# Designing a minibinder against YybR, side chain by side chain

The surface covered on YybR, a putative HTH-type transcriptional regulator from Actinomycetes, is mostly helical: a patch of tryptophan and leucine, a short loop, and a rim of charged residues. An 82-residue minibinder meets it with helices 1 and 3. Nothing here is measured; all structures and outcomes are computed.

Target: MTRSRALDPNVCGVTAAIAVIDGKWKTALLWLLESGPRRPGELRRLLPGLTEKVLTQALREMETDGLVHREVHDVLPLKTEYSLTGFGRELSEALAPVSDWGHRRLERLTTAPEGRPAS

Starting binder: SKAMESFVRRAFFPLKQRVAPIDPEAAEILDELVEVLKKFPKEEVRKAIHEIRDSFIKAIDEGDIEGQKEDLRKLIEELRRQ

Modelled complex:
């Protein structure tokens, strides 16, 4: 319910992008799907603590936001796979420099002298 | 390229987060895989990522992380020859 908001033409593009990957799981799901289609059970095995209910909801929200495509293979037993759309792949690539920046920040935290003022 | 390195790093990050508390050396091997795999064509890298992630989860489930590390070290050595 609270995930979707009316588009505001004055909203910052970064804010809009962040809104579609809110929470811990959507960024991880985006990255897991960059390498190809995966079944929900396979995604859960890589993300401990992610319940089936939470995964299903996150994937549905990502589908609504146009980031993933859900494919149901109509053979028994029924198999569902998720993959990135072209738009989802664009977002994943756009996040790469942000991820790189975050890694550099983490490096600064592990090498910065403790208790010193910024110099 | 930097784009390929970033792609491989992101693809392994969820696995690395799962593995690092259990076996920090295994997490370091994943970092080494990033350096090696980034040199290959993207389609081959995609296949390798799927296989490595799947085999790693199987190794965790079976309690054989030591065997998985040995296999990955051999793979890294082979890929570096190419």
């Amino acid at each position: 319910m609270t995930r979707s908001r009316a588009l505001d033409p004055n909203v910052c593009g970064v804010t809009a992008a962040i809104a579609v990957i809110d929470g811990k799981w959507k960024t991880a799901l985006l990255w897991l799907l960059e390498s190809g289609p995966r079944r929900p059970g396979e995604l859960r095995r890589l993300l401990p603590g992610l319940t089936e209910k939470v995964l299903t909801q996150a994937l549905r929200e990502m589908e609504t936001d146009g980031l993933v495509h859900r494919e149901v293979h109509d053979v028994l037993p029924l198999k569902t796979e998720y993959s990135l759309t072209g738009f989802g792949r664009e977002l994943s690539e756009a996040l790469a420099p942000v991820s790189d920046w975050g890694h550099r920040r983490l490096e600064r935290l592990t090498t910065a002298p403790e208790g010193r003022p910024a110099s | 390229s930097k784009a390929m390195e970033s792609f491989v790093r992101r693809a392994f990050f969820p696995l690395k987060q799962r593995v690092a508390p259990i076996d920090p050396e295994a997490a370091e091997i994943l970092d080494e895989l990033v350096e090696v795999l980034k040199k290959f064509p993207k389609e081959e890298v995609r296949k390798a990522i799927h296989e490595i992630r799947d085999s790693f989860i199987k190794a965790i489930d079976e309690g054989d992380i030591e065997g998985q590390k040995e296999d990955l070290r051999k793979l890294i050595e082979e890929l570096r020859r190419q």

Substitutions always refer to the binder. Each mutant is built from and compared with the baseline, meaning the best design so far.

## Mutant 1: R10V, P14W, I49T

R10V, P14W and I49T are predicted to make a worse binder. In the baseline, R10 on helix 1 lies against target W31 and A96 and forms a salt bridge with target E34. Binder P14 touches target L32, and I49 on helix 3 touches target S35. Valine lacks arginine's reach and charge, and tryptophan adds considerable bulk, but the mutant cannot be placed reliably, so the cause is uncertain.

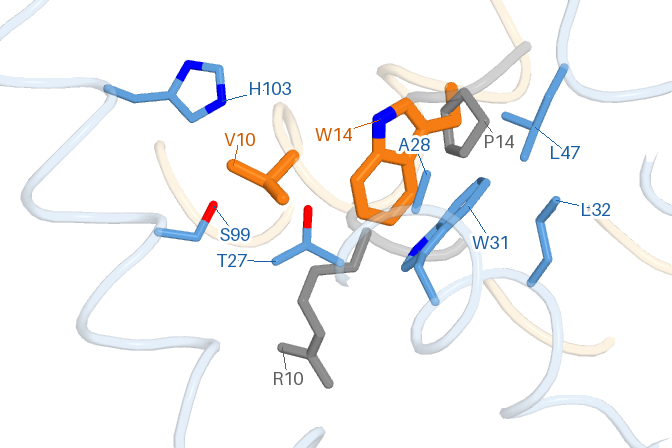
P14W and R10V near target W31, L32 and H103, with old side chains gray, new ones orange and target residues blue. Each close-up shows one of several predicted models, with close polar atoms joined by dashes; a bond that most other predictions lack is treated as absent in the text.

## Mutant 2: R18M, H50D

R18M with H50D yields a binder expected to grip less firmly than the baseline. Binder R18 normally hydrogen-bonds to the backbone of target R45, which methionine's side chain cannot do. Binder H50 bonds to target S35 and rests against target G36 and R38, a stretch that aspartate may cover poorly. No dependable complex emerges to test either idea.

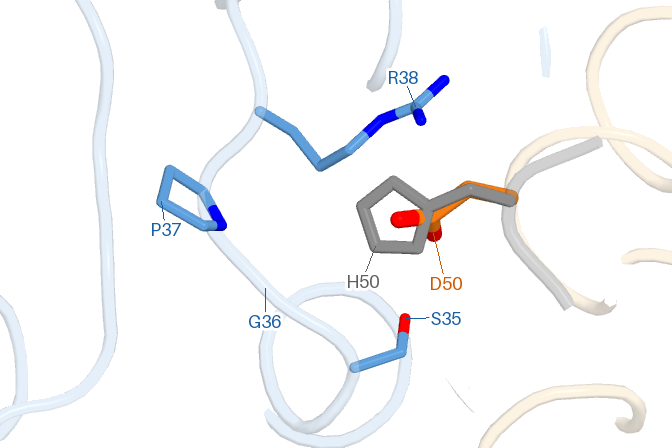
H50D overlaid on the baseline pose, beside target S35, G36, P37 and R38.

## Mutant 3: R10N, R53T, I57Y

Predicted affinity with R10N, R53T and I57Y is about level, so the baseline stays. N10 keeps target W31 and trades the salt bridge for a hydrogen bond to target S99. T53 loses arginine's bonds to target L32 and S35 but still touches target L46, while Y57 covers target R45 and L46 as isoleucine does. A few neighboring contacts disappear, perhaps offset by a new salt bridge from binder K42 to target E93.

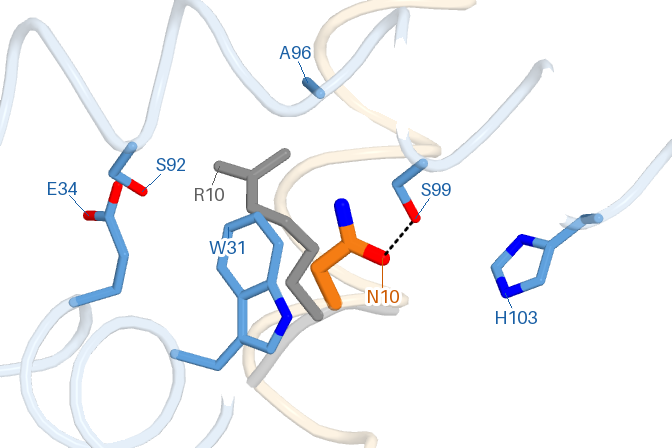
R10N among target W31, E34, A96 and S99.

## Mutant 4: S6H, L15V, D61Y

The computed outcome for S6H, L15V and D61Y is a loss. Baseline S6 only grazes the target, but L15 meets target L46 and D61 pairs with target R45. A shorter hydrophobic side chain and a missing negative charge are both plausible costs, though the new binding geometry is unresolved.

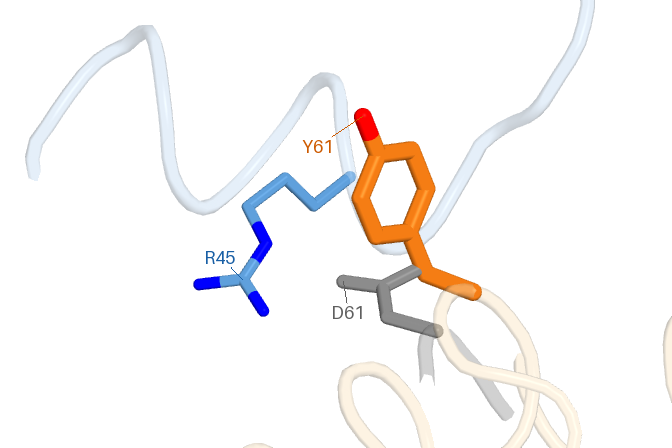
D61Y overlaid on the baseline pose, next to target R45.

## Mutant 5: F7Q, R18T, I49H

F7Q, R18T and I49H probably make a worse binder, going by the prediction. Baseline F7 lies over target E34 and S35, with I49 also against that serine. Both become more polar, and threonine is probably too short for R18's bond to the target backbone. Without a trustworthy pose, these effects cannot be separated.

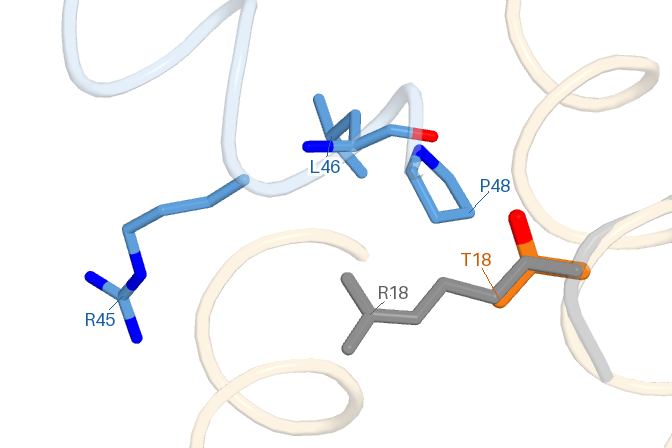
R18T overlaid on the baseline pose, near target R45, L46 and P48.

## Mutant 6: P14A, H50N

P14A with H50N yields a binder predicted to grip more firmly, and it becomes the baseline. A14 retains the contact with target L32. N50 keeps hydrogen bonds to the backbone and side chain of target S35, but leaves target G36 and R38; binder I49 also loses its contact. These contacts do not explain the gain. One possibility is that removing proline steadies helix 1.

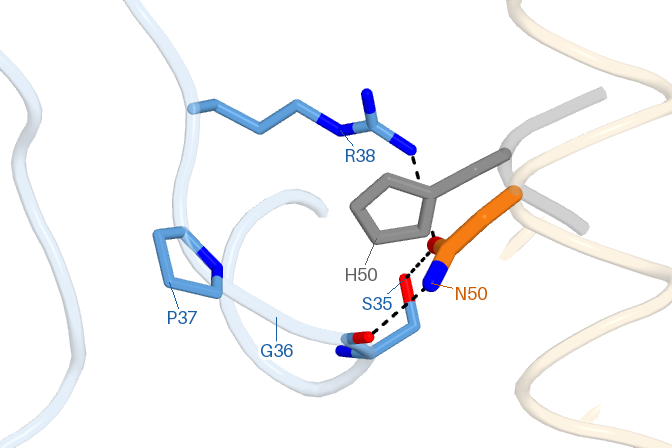
H50N beside target S35, G36, P37 and R38.

## Mutant 7: R9H, D54W, D61I

Modelled affinity with R9H, D54W and D61I falls far below the baseline, with no reliable placement. Beforehand, R9 touches target H103, D54 forms a salt bridge with target R38, and D61 just brushes target R45. Replacing acids with hydrophobic groups plausibly suits this arginine-rich edge poorly, although R9H may contribute.

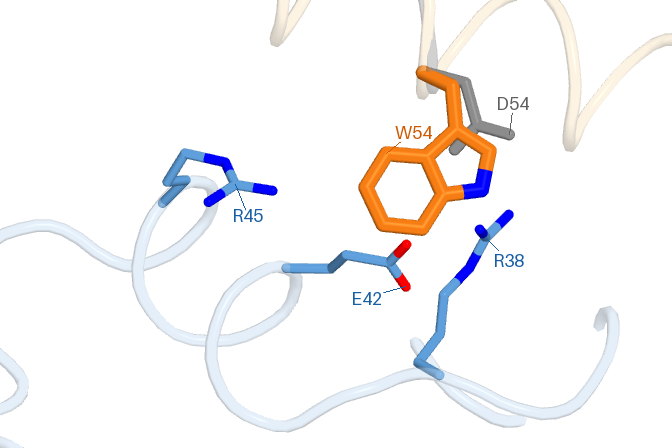
D54W overlaid on the baseline pose, facing target R38, E42 and R45.

## Mutant 8: R9Y, R10Y, L15V

The predicted result of R9Y, R10Y and L15V is a large loss. Tyrosine cannot reproduce R10's salt bridge to target E34, and the other substitutions alter side chains touching target H103 and L46. Mutant 3 gives up that bridge without a net penalty, so bulk or the combined changes may matter more. The new contacts remain unknown.

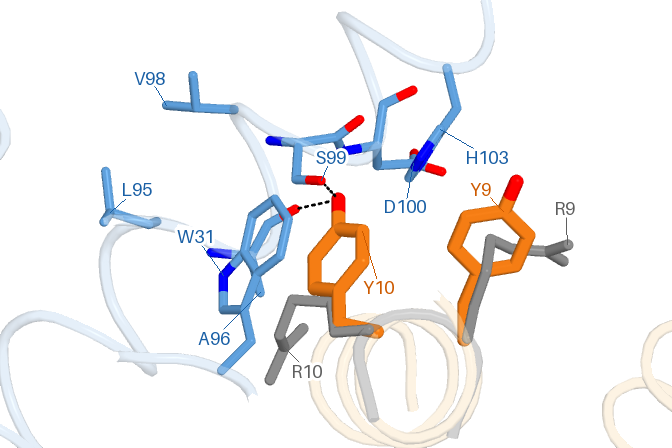
R10Y and R9Y near target W31, A96, D100 and H103.

## Mutant 9: R10Y, N50H, I57M

R10Y, N50H and I57M are expected to make a much worse binder. In the baseline, these positions contact target W31, S35 and L46, respectively, among others. Histidine at 50 already fits in the starting design, which points suspicion toward the recurring R10Y or toward I57M, but there is no convincing complex to inspect.

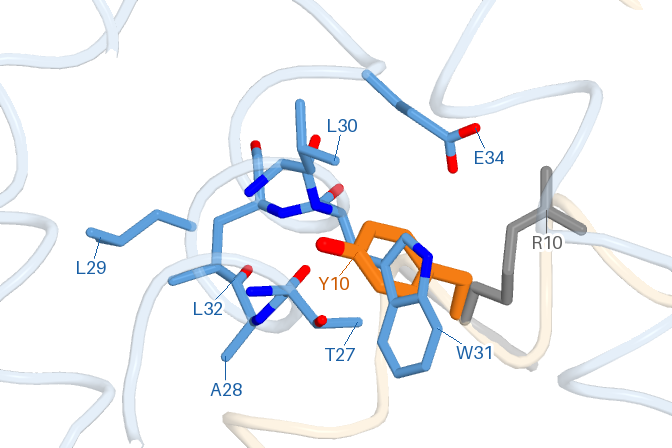
R10Y overlaid on the baseline pose, near target W31, L32 and E34.

## Mutant 10: A3E, S6R

A3E with S6R yields a binder modelled to hold less firmly. Baseline A3 has no stable contact, while S6 now hydrogen-bonds to target D100. Arginine would seem a reasonable partner for that acid, so the old contacts leave the decline unexplained, and the new pose is uncertain.

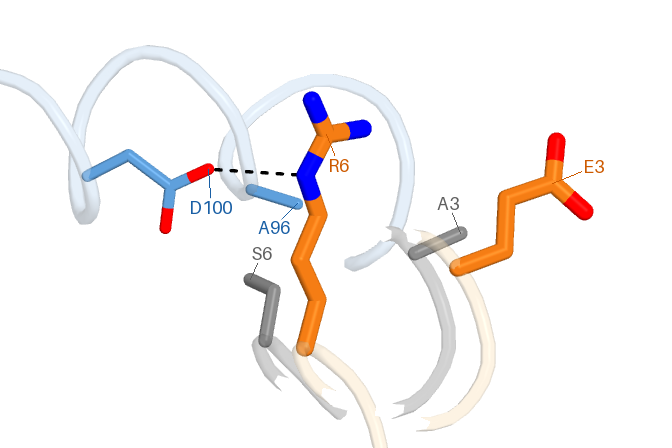
S6R and A3E with target A96 and D100.

## Mutant 11: L15V, N50S, D54S

Computed affinity with L15V, N50S and D54S declines. All three side chains shrink, possibly pulling away from target L46, S35 and R38, respectively. Serine also lacks the charge for D54's salt bridge. This reasoning rests on the baseline, since the mutant has no well-defined binding mode.

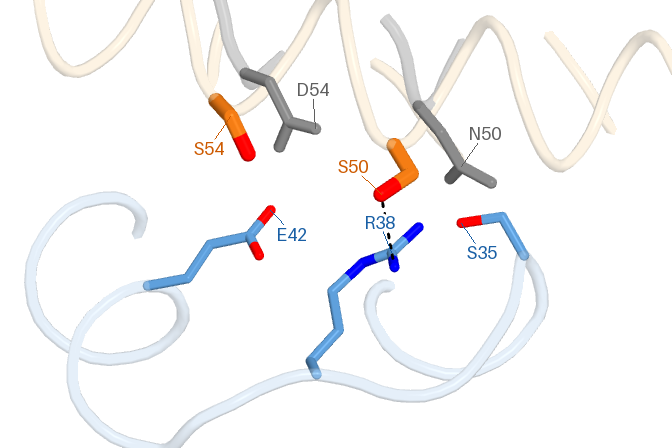
N50S and D54S near target S35, R38 and E42.

## Mutant 12: S6R, N50H, R53F

The predicted outcome for S6R, N50H and R53F is a gain, and all three carry forward. R6 replaces a hydrogen bond to target D100 with a salt bridge. H50 lies along the target loop, hydrogen-bonding with P37 and R38 there. F53 exchanges arginine's hydrogen bonds for hydrophobic contact with target L32 and L46, and removes a positive charge near target R38. Binder K42 also gains a bridge to target E93, while binder R9 leaves target H103.

S6R and N50H each appear in earlier losing mutants, so R53F is a tempting explanation, but it is never tested alone.

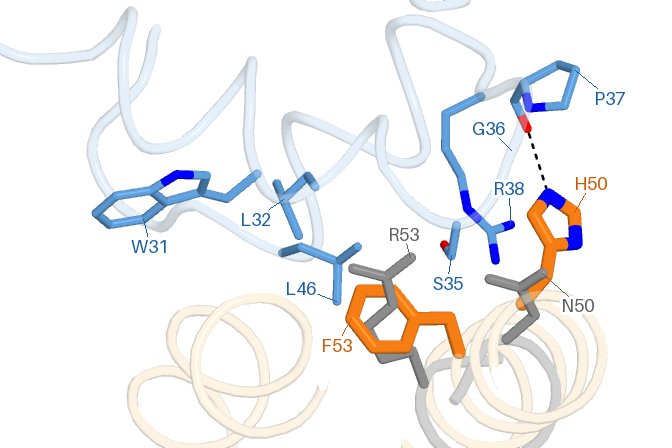
N50H and R53F with target L32, S35, P37, R38 and L46.

## Mutant 13: H50T, D54Y

H50T and D54Y are predicted to make a far worse binder, with no credible docked structure. Both original residues engage target R38, through a backbone hydrogen bond and a salt bridge, respectively. A shorter threonine and an uncharged tyrosine may together release the target loop.

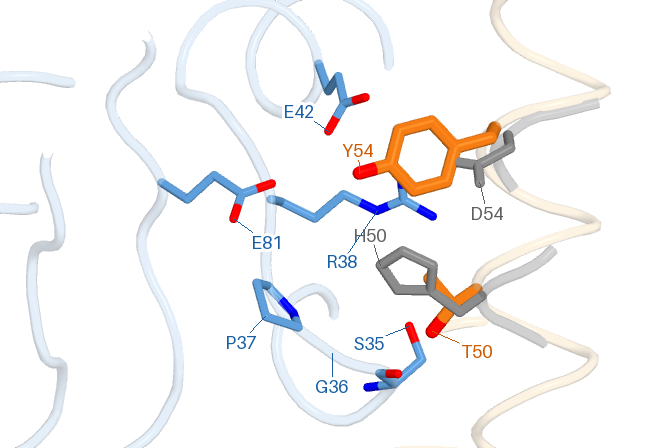
H50T and D54Y overlaid on the baseline pose, near target S35, P37, R38 and E42.

## Mutant 14: R18I, K42E, G67K

R18I, K42E and G67K yield a weaker predicted grip. I18 still touches target L46 but loses the backbone bond to target R45 and the contact with target P48. Reversing K42's charge removes its bridge to target E93, while position 67 on helix 4 has no lasting contact either way. Either lost polar interaction could account for the decline.

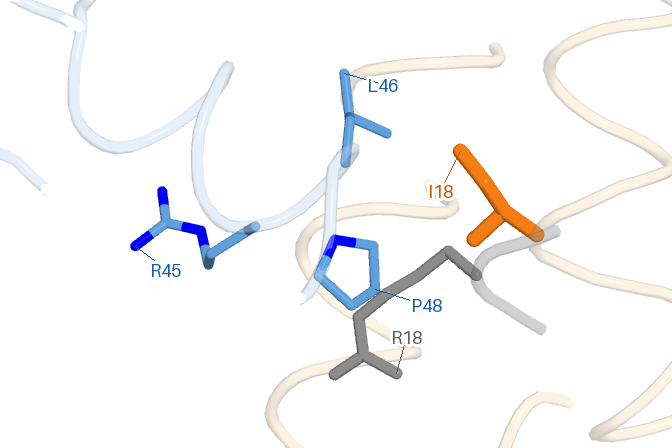
R18I beside target R45, L46 and P48.

## Mutant 15: R18I, I49H

Expected affinity with R18I and I49H drops steeply. Isoleucine again cannot supply R18's hydrogen bond, and histidine puts a polar ring where I49 meets target S35. Mutant 5 also changes both positions and loses, but neither mutant gives a reliable structure for apportioning the cost.

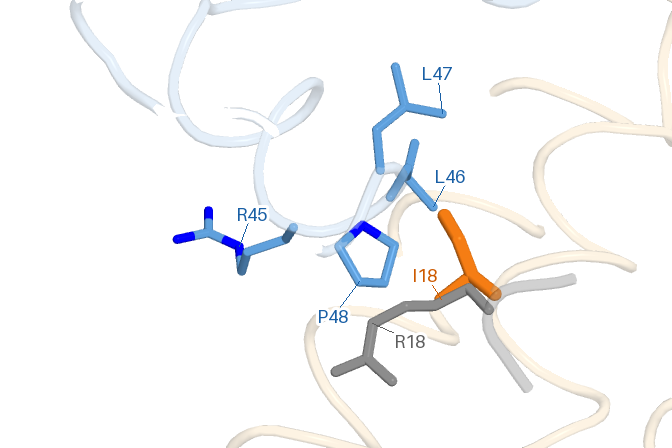
R18I overlaid on the baseline pose, along target R45, L46, L47 and P48.

## Mutant 16: A11Q, A14M, Q68F

The computed outcome for A11Q, A14M and Q68F is a large gain, and all three are kept. Where A11 hardly reaches target W31, Q11 hydrogen-bonds to its backbone and to target E34. M14 extends alanine's contact with target L32 to include W31. Position 68 makes no persistent target contact before or after. Binder R9 also gains a salt bridge to target D100. The longer side chains at 11 and 14 plausibly fill unused space, though no substitution is isolated.

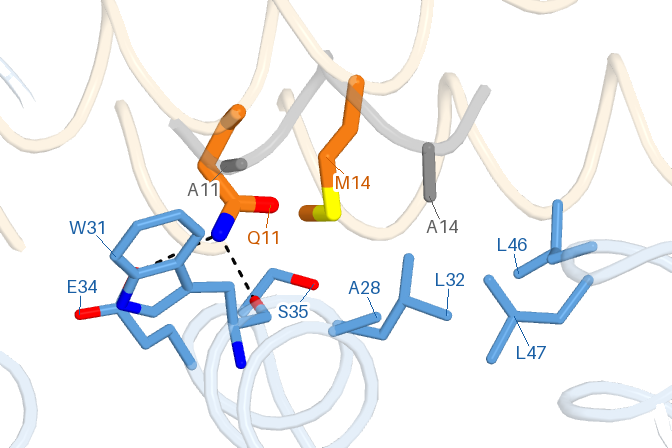
A14M and A11Q against target W31, L32 and E34.

## The resulting design

Mutant 16 is the best overall, predicted to bind far better than the start and with a confidently modelled interface. Its net substitutions are S6R, A11Q, P14M, R53F and Q68F, with position 50 back at histidine.

Final binder: SKAMERFVRRQFFMLKQRVAPIDPEAAEILDELVEVLKKFPKEEVRKAIHEIFDSFIKAIDEGDIEGFKEDLRKLIEELRRQ

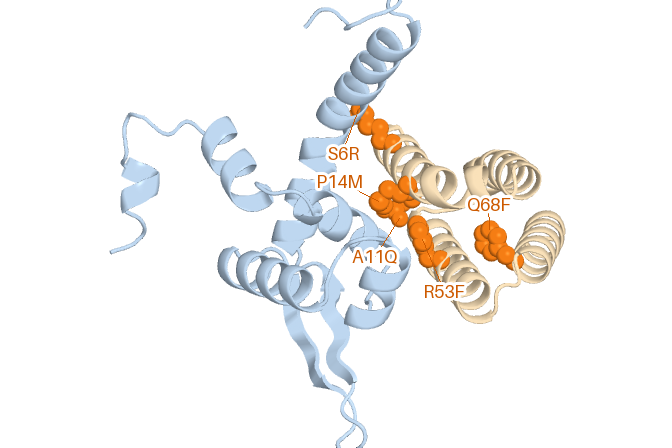
The final complex, with the target pale blue, the binder pale orange and side chains that differ from the start as orange spheres.

## What this target wants

The predictions favor a hydrophobic center, with binder M14, F53 and I57 covering target W31, L32 and L46, and binder F7 and I49 against target S35. Around it, they favor polar side chains that reach the target backbone: Q11, R18 and H50. At the rim, they favor complementary charges, with binder arginines 6, 9 and 10 facing target D100 and E34, and binder aspartates 54 and 61 facing target R38 and R45.

They disfavor combinations that replace binder R18, remove the acid at 54 or 61, shorten L15, make I49 polar or put tyrosine at 10. Every mutant carries several substitutions, so treat these as preferences inferred from combinations.